# Designing a nanobody against the toxin CcdB

This site on CcdB, a toxin from Sphingomonadales, poses a mixed chemical problem. Acidic side chains and exposed backbone need polar partners, while nonpolar patches beside them need covering.

Target sequence: MAQFDVFRLDADTMVVDVQSDFHEGLRSRLTVPVQEVDVAGHRAKTRLNPIVVMNGQNFVVMTEWAASVPDGLLRQPVGSLADHRDVIIGAFDMLLTGF

Starting nanobody: QVQLVESGGGSVQAGGSLRLSCAASGNTSSLNAMGWFRQGPGKEREGVASIFTKLGYTYYTDSVKGRFTISQDNAKNTIYLQMNSLKPEDTAMYFCAGLTNPYKTIKSERSYDYWGRGTQVTVSS

Predicted starting complex, target first:
Amino acid sequence: MAQFDVFRLDADTMVVDVQSDFHEGLRSRLTVPVQEVDVAGHRAKTRLNPIVVMNGQNFVVMTEWAASVPDGLLRQPVGSLADHRDVIIGAFDMLLTGF
Amino acid sequence: QVQLVESGGGSVQAGGSLRLSCAASGNTSSLNAMGWFRQGPGKEREGVASIFTKLGYTYYTDSVKGRFTISQDNAKNTIYLQMNSLKPEDTAMYFCAGLTNPYKTIKSERSYDYWGRGTQVTVSS
């Protein structure tokens, strides 16, 4: 389990773990839902809800819907968004500070 | 509670166009996405197009890309489906659906909490 690992919590739910590895051992992880979107849907792109790519598919990061998930639910990641860390951290900067 | 009312269905010749509308009423601020699903004769209901109503991002199933366009008028709490280059296989009951929980994928009908009664679209060859 590493920061920016992506998990399918059930058939309909996919989340990215955004919690730092320094905080491993807390019994929960901060996660953010990710939703598949089309490339042609370029409208309303914001710093708060960026588009990222995993396994050739586009996803929107629903940053303001971040929630705590018990770490026991985060098993067998389906991918990683680690190569998008700067844009995801920037989305949290925007959520937390407005910048 | 949210109510969804579809309109704009009908019969059209292959190659034609139709525009569906879905008006939402009630606690519409609870919706994070709306979409169109369809069920053809003897088939399971399938997703067609969805829009994140607060963000504007869209999703389309592969069979309608380039032919169908989902759009919204937030002042009227209404989404539209512009259906161009219609084919007989587009014949179906079209349902409007509303999603409140952004953790659930917009692609799956199981994710949607509110459903309209449907409007029939019939495309003749």

Numbering is sequential along each chain, not an antibody scheme. All structures and binding outcomes here are computed, not measured.

Initially, the binder's CDR2 loop lies against target V37, I51, V60 and M62. Its CDR3 loop reaches target V15, P33 and W65 and the acids D10, D12 and E36. Every substitution is made in the binder and judged against the template, the best design so far.

## Design 1

Problem: What does Y57F/Y59H do to the predicted strength of the complex?

Solution: Nothing notable, so the template stays. Without a hydroxyl, F57 loses the hydrogen bond to target N49's backbone but still covers target V37, I51 and V60. H59 settles against target E36, while binder Y103 loses its hold on target W65 and A67. Gains and losses may offset each other.

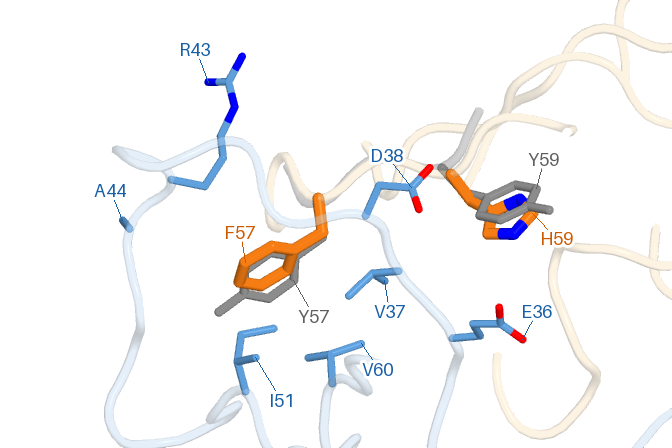
Y57F/Y59H near target E36, V37, I51 and V60, with old side chains gray, new ones orange and target residues blue. Only one of the repeated predictions is pictured each time, with dashes for its possible hydrogen bonds; only those that persist from model to model count as bonds in the text.

## Design 2

Problem: Is predicted binding preserved in the F52L/Y57K variant?

Solution: Preserved and improved, making this the template. L52 keeps target Q35 but releases V37 and M62. K57 loses the bond to target N49, yet its hydrocarbon stem still meets target V37, I51 and V60. Binder Y59 also reaches target V37. Removing bulky rings may ease crowding, though this pair cannot assign credit.

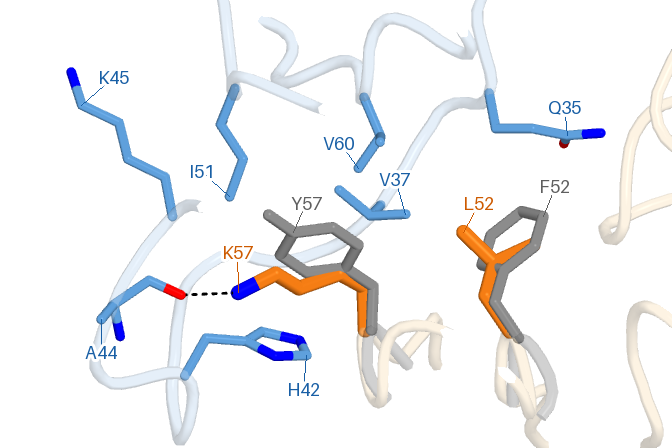
F52L/Y57K near target Q35, V37, I51 and V60.

## Design 3

Problem: Does S111V improve or worsen predicted binding?

Solution: Neither, and the template stands. Serine only grazes target D12, whereas valine rests against it, and binder K104 gains a hydrogen bond to target T13. Nonpolar contact with an acid probably offers little.

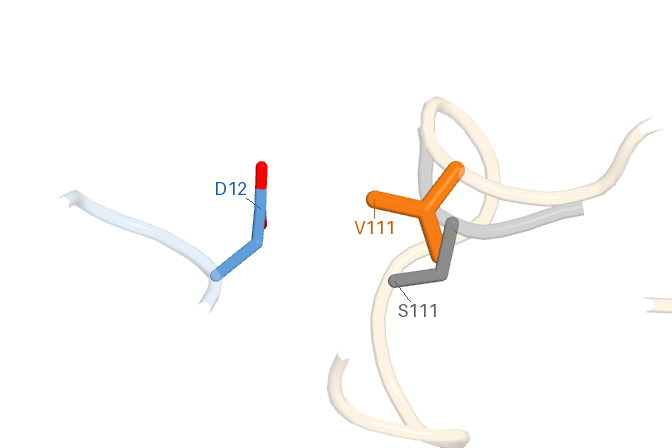
S111V beside target D12.

## Design 4

Problem: Does T105N/I106G show enhanced predicted affinity over the template?

Solution: No, it is greatly diminished, and the pair is dropped. The original residues make backbone hydrogen bonds, T105 to target D12 and I106 to target Q35. The variant has no reliable pose. Losing both branched side chains may loosen the loop that presents those bonds.

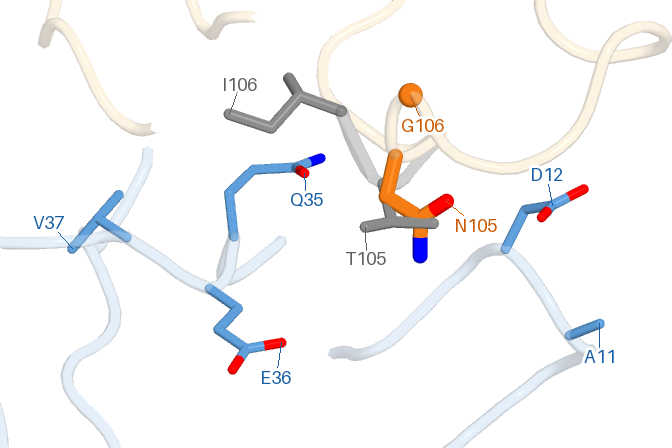
T105N/I106G near target D12, Q35 and E36.

## Design 5

Problem: Is L52F likely to hurt the modelled interaction?

Solution: Yes, badly, so leucine stays. Phenylalanine adds target V37, V60 and M62 to the existing contact with Q35, so lost contact cannot explain the result. The ring may fit awkwardly. This reversal shows that leucine matters when K57 is present.

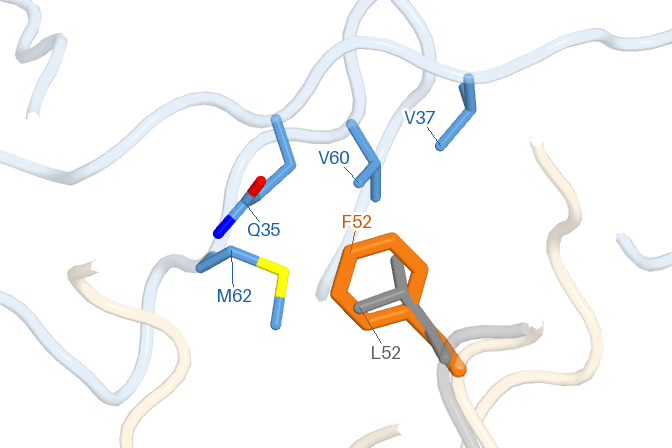
L52F near target Q35, V37, V60 and M62.

## Design 6

Problem: What does L52E/L55F do to the predicted strength of the complex?

Solution: It weakens it sharply, and neither is kept. In the template, L52 meets target Q35 and L55 covers target N49 and M62. The variant cannot be placed with confidence. A carboxylate near nonpolar surface could be costly, but the larger ring may contribute too.

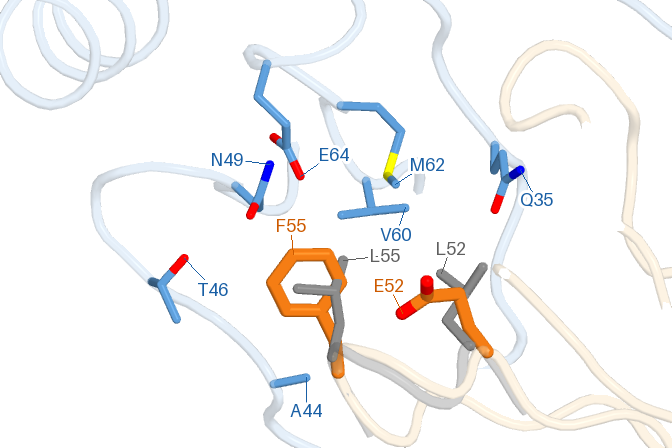
L52E/L55F near target Q35, N49 and M62.

## Design 7

Problem: Is predicted binding preserved in the L55F/Y103K variant?

Solution: No, it is much reduced, and the template stays. F55 keeps leucine's partners. Y103 spans target T13, V15, P33 and W65 and bonds to the backbone of W65 and A67, whereas K103 retains only P33. Binder K104 also loses its salt bridge to target D10. The missing ring is the likelier cause, though it is not isolated.

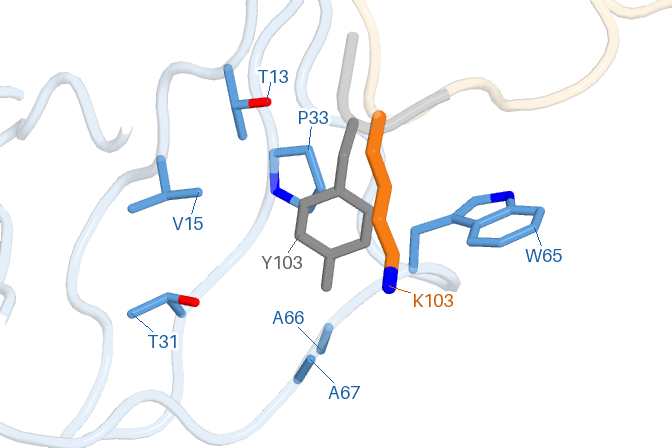
Y103K near target T13, V15, P33 and W65.

## Design 8

Problem: Does K57V improve or worsen predicted binding?

Solution: It looks neutral, so lysine remains. Valine keeps target V37 and V60 but falls short of I51, and binder Y60 trades its hydrogen bond to target D38 for packing. Lysine's charge appears dispensable.

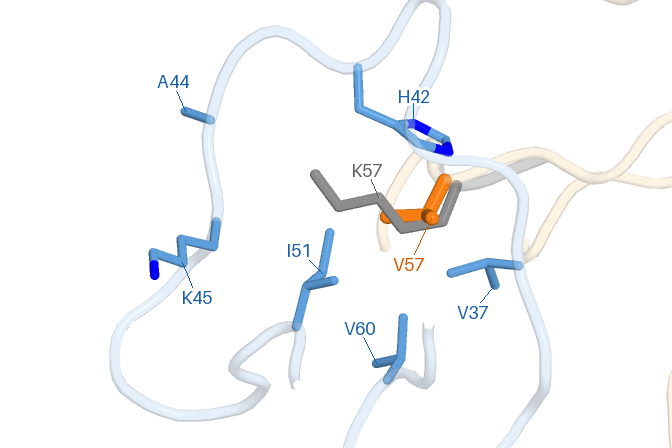
K57V near target V37, I51 and V60.

## Design 9

Problem: Does L55I show enhanced predicted affinity?

Solution: No, it is comparable, and L55 stays. Both isomers cover target N49 and M62, and binder L52 now reaches that methionine too. This patch seems to accept either aliphatic shape.

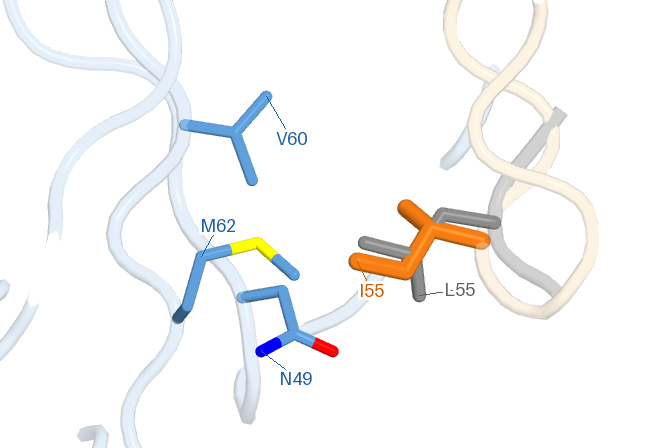
L55I near target N49, V60 and M62.

## Design 10

Problem: Is R110L likely to hurt the modelled interaction?

Solution: Yes, so arginine is retained. R110 lies against target D12 and forms a salt bridge with it, while leucine hardly reaches it. Losing that charge pairing probably explains the decline.

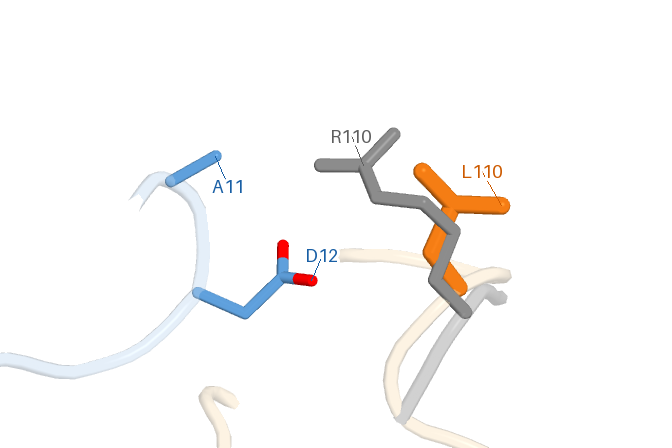
R110L near target A11 and D12.

## Design 11

Problem: What does Y103R/T105Y do to the predicted strength of the complex?

Solution: It weakens it, and both are discarded. Y105 preserves the backbone bond to target D12. R103 touches target P33 and A67 and bonds to W65's backbone, but leaves T13 and V15. Binder K104's bridge to target D10 also goes. A slender cation probably covers this patch poorly, though Y105 may share responsibility.

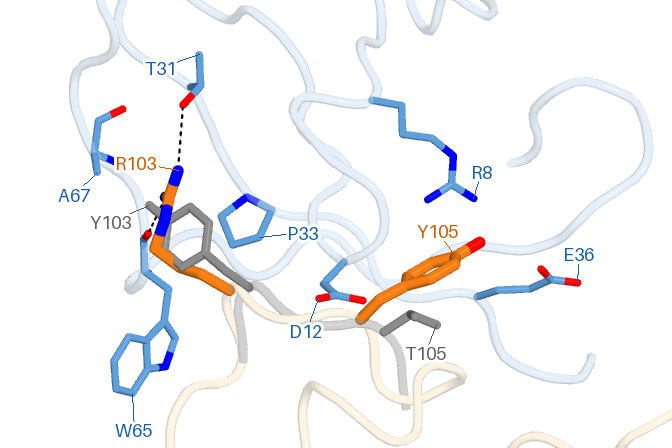
Y103R/T105Y near target D12, P33, W65 and A67.

## Design 12

Problem: Is predicted binding preserved in the K104G/S111G variant?

Solution: No, it falls steeply, and the template stands. K104 offers a salt bridge to target D10 and a backbone bond to target Q35, while S111 only brushes target D12. No dependable pose emerges. Lost charge, extra loop flexibility or both could be responsible.

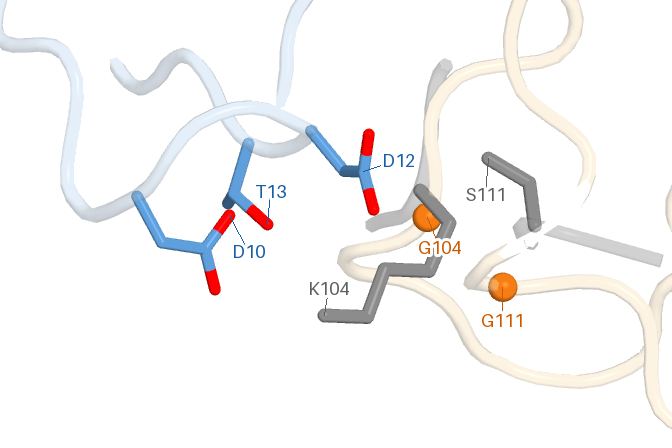
K104G/S111G near target D10, D12 and T13.

## Design 13

Problem: Does G56Y improve or worsen predicted binding?

Solution: Neither, so glycine stays. G56 skims target H42, and tyrosine finds no lasting partner. The added ring presumably contributes little because it misses the target.

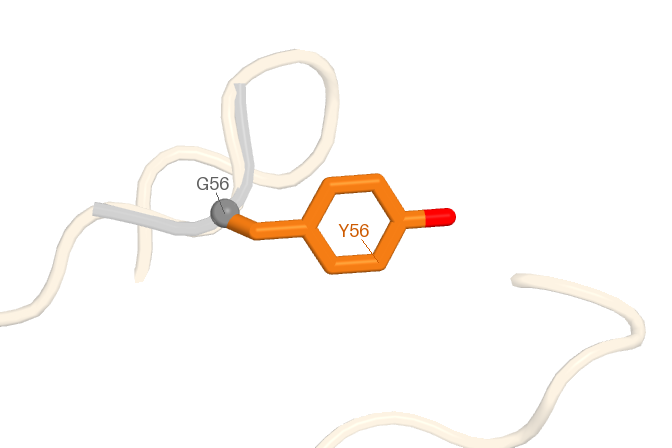
G56Y, with no target residue close enough to draw.

## Design 14

Problem: Does Y103W show enhanced predicted affinity?

Solution: Yes, and it becomes the template. Tryptophan keeps target T13, V15, P33 and W65 and extends its packing to A67 and V69. The hydrogen bond to target W65's backbone survives, while that to A67 goes. The broader ring probably buries this largely nonpolar patch more fully.

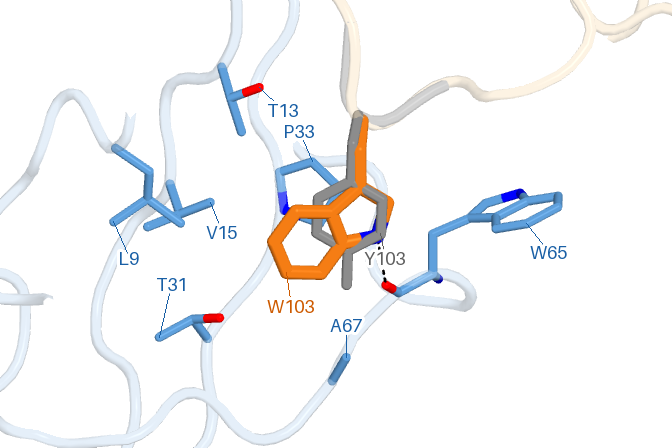
Y103W near target T13, V15, P33, W65 and A67.

## Design 15

Problem: Is L55D/P102L likely to hurt the modelled interaction?

Solution: Yes, severely, so neither is carried forward. In the template, L55 covers target N49 and M62, while P102 rests on target W65 and bonds through its backbone to target Q35. The variant's placement is uncertain. A charge beside methionine and the loss of proline's rigidity are both plausible causes.

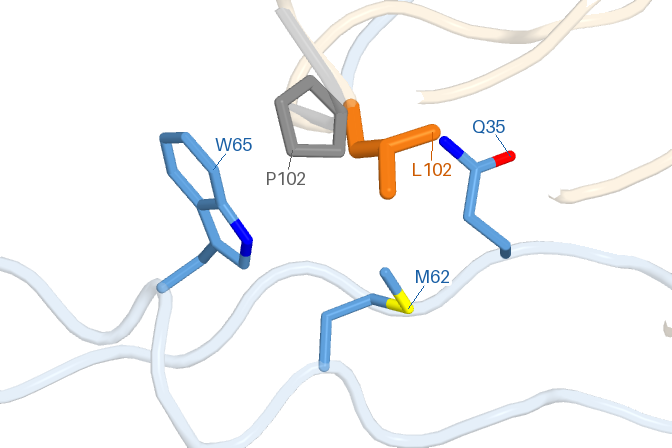
P102L, laid onto the earlier design's pose, near target Q35, M62 and W65.

## Design 16

Problem: What does K57R/I106T do to the predicted strength of the complex?

Solution: Little, and the template stays. Arginine keeps target V37 and I51 but loses V60. T106 maintains the backbone bond to target Q35, perhaps because threonine branches as isoleucine does.

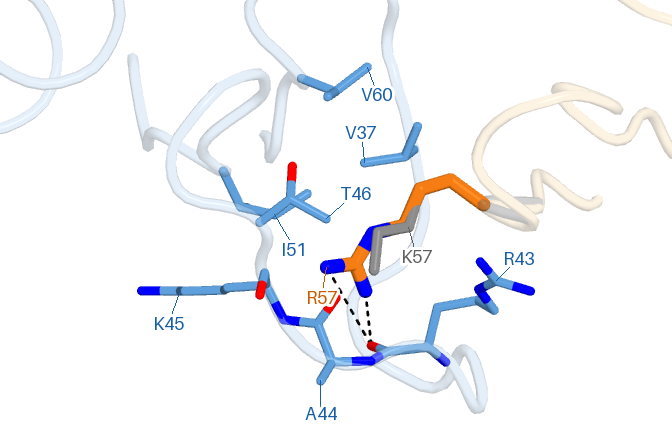
K57R near target V37, I51 and V60.

## Design 17

Problem: Is predicted binding preserved in the N32S/K57G variant?

Solution: Essentially yes, so the template is unchanged. In CDR1, S32 loses a marginal contact with target W65. G57 gives up lysine's packing, but binder T58 gains a backbone bond to target V39, which may compensate.

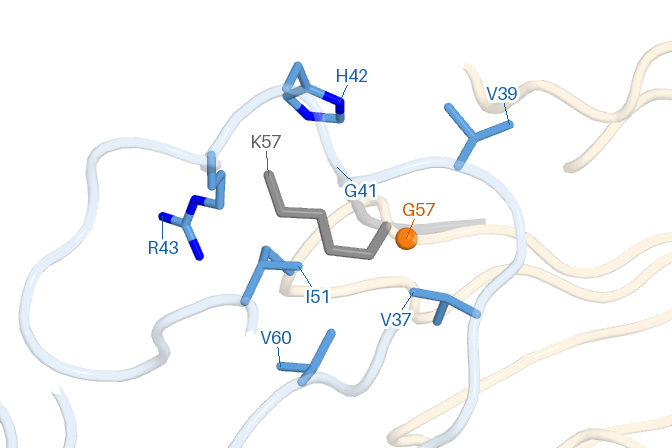
K57G near target V37, V39, I51 and V60.

## Design 18

Problem: Does T58P/I106P improve or worsen predicted binding?

Solution: It worsens it, and both are dropped. P58 keeps the backbone bond to target D38, but P106 loses the one to target Q35. Proline has no amide hydrogen to donate, which could explain that loss. Binder K57 also leaves target V60, so either substitution may contribute.

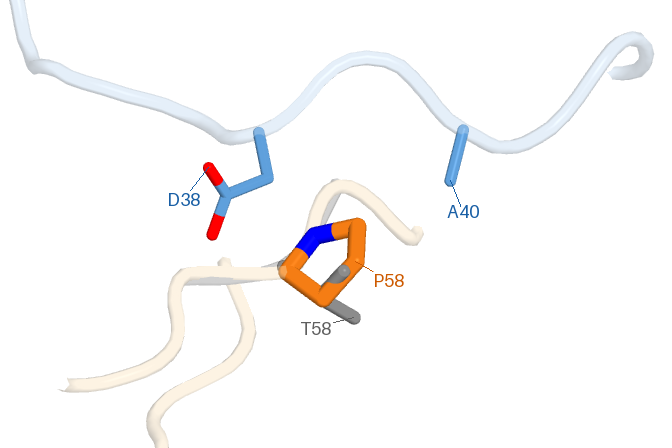
T58P near target D38 and A40.

## What this target wants

The best design is Design 14, which carries F52L/Y57K/Y103W and is predicted to bind far better than the start.

Final sequence: QVQLVESGGGSVQAGGSLRLSCAASGNTSSLNAMGWFRQGPGKEREGVASILTKLGKTYYTDSVKGRFTISQDNAKNTIYLQMNSLKPEDTAMYFCAGLTNPWKTIKSERSYDYWGRGTQVTVSS

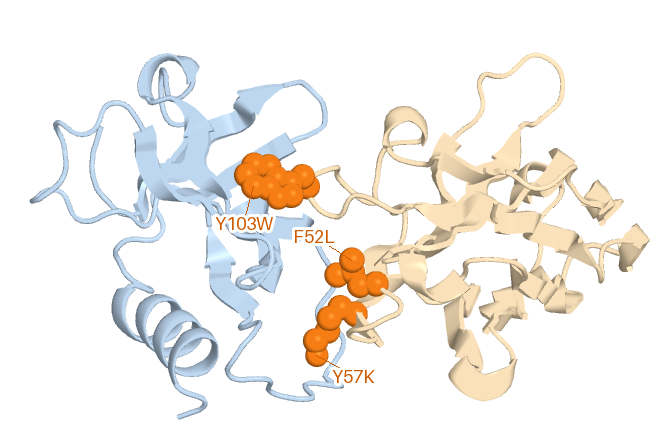
The final complex, with the target pale blue, the binder pale orange and side chains that differ from the start as orange spheres.

The predictions favor a broad aromatic at binder position 103, with tryptophan best among those tried, covering the target patch around V15, P33 and W65. They favor leucine over phenylalanine at binder 52, and leucine or isoleucine at 55 against target M62. Binder position 57 is permissive.

The target's acids are best met by cations. Binder R110 pairs with target D12, and binder K107 and K65, though never varied, pair with target E36 and D38. The models also retain backbone bonds from binder P102, K104 and I106 to target Q35, from binder T105 to target D12, and from binder T58 and Y60 to target D38.

The predictions disfavor restoring F52 or replacing R110 with leucine. On the less certain evidence of paired substitutions, they also argue against acids at binder 52 or 55, cations at 103, replacing P102, glycine at 104 or 106, and proline at 106.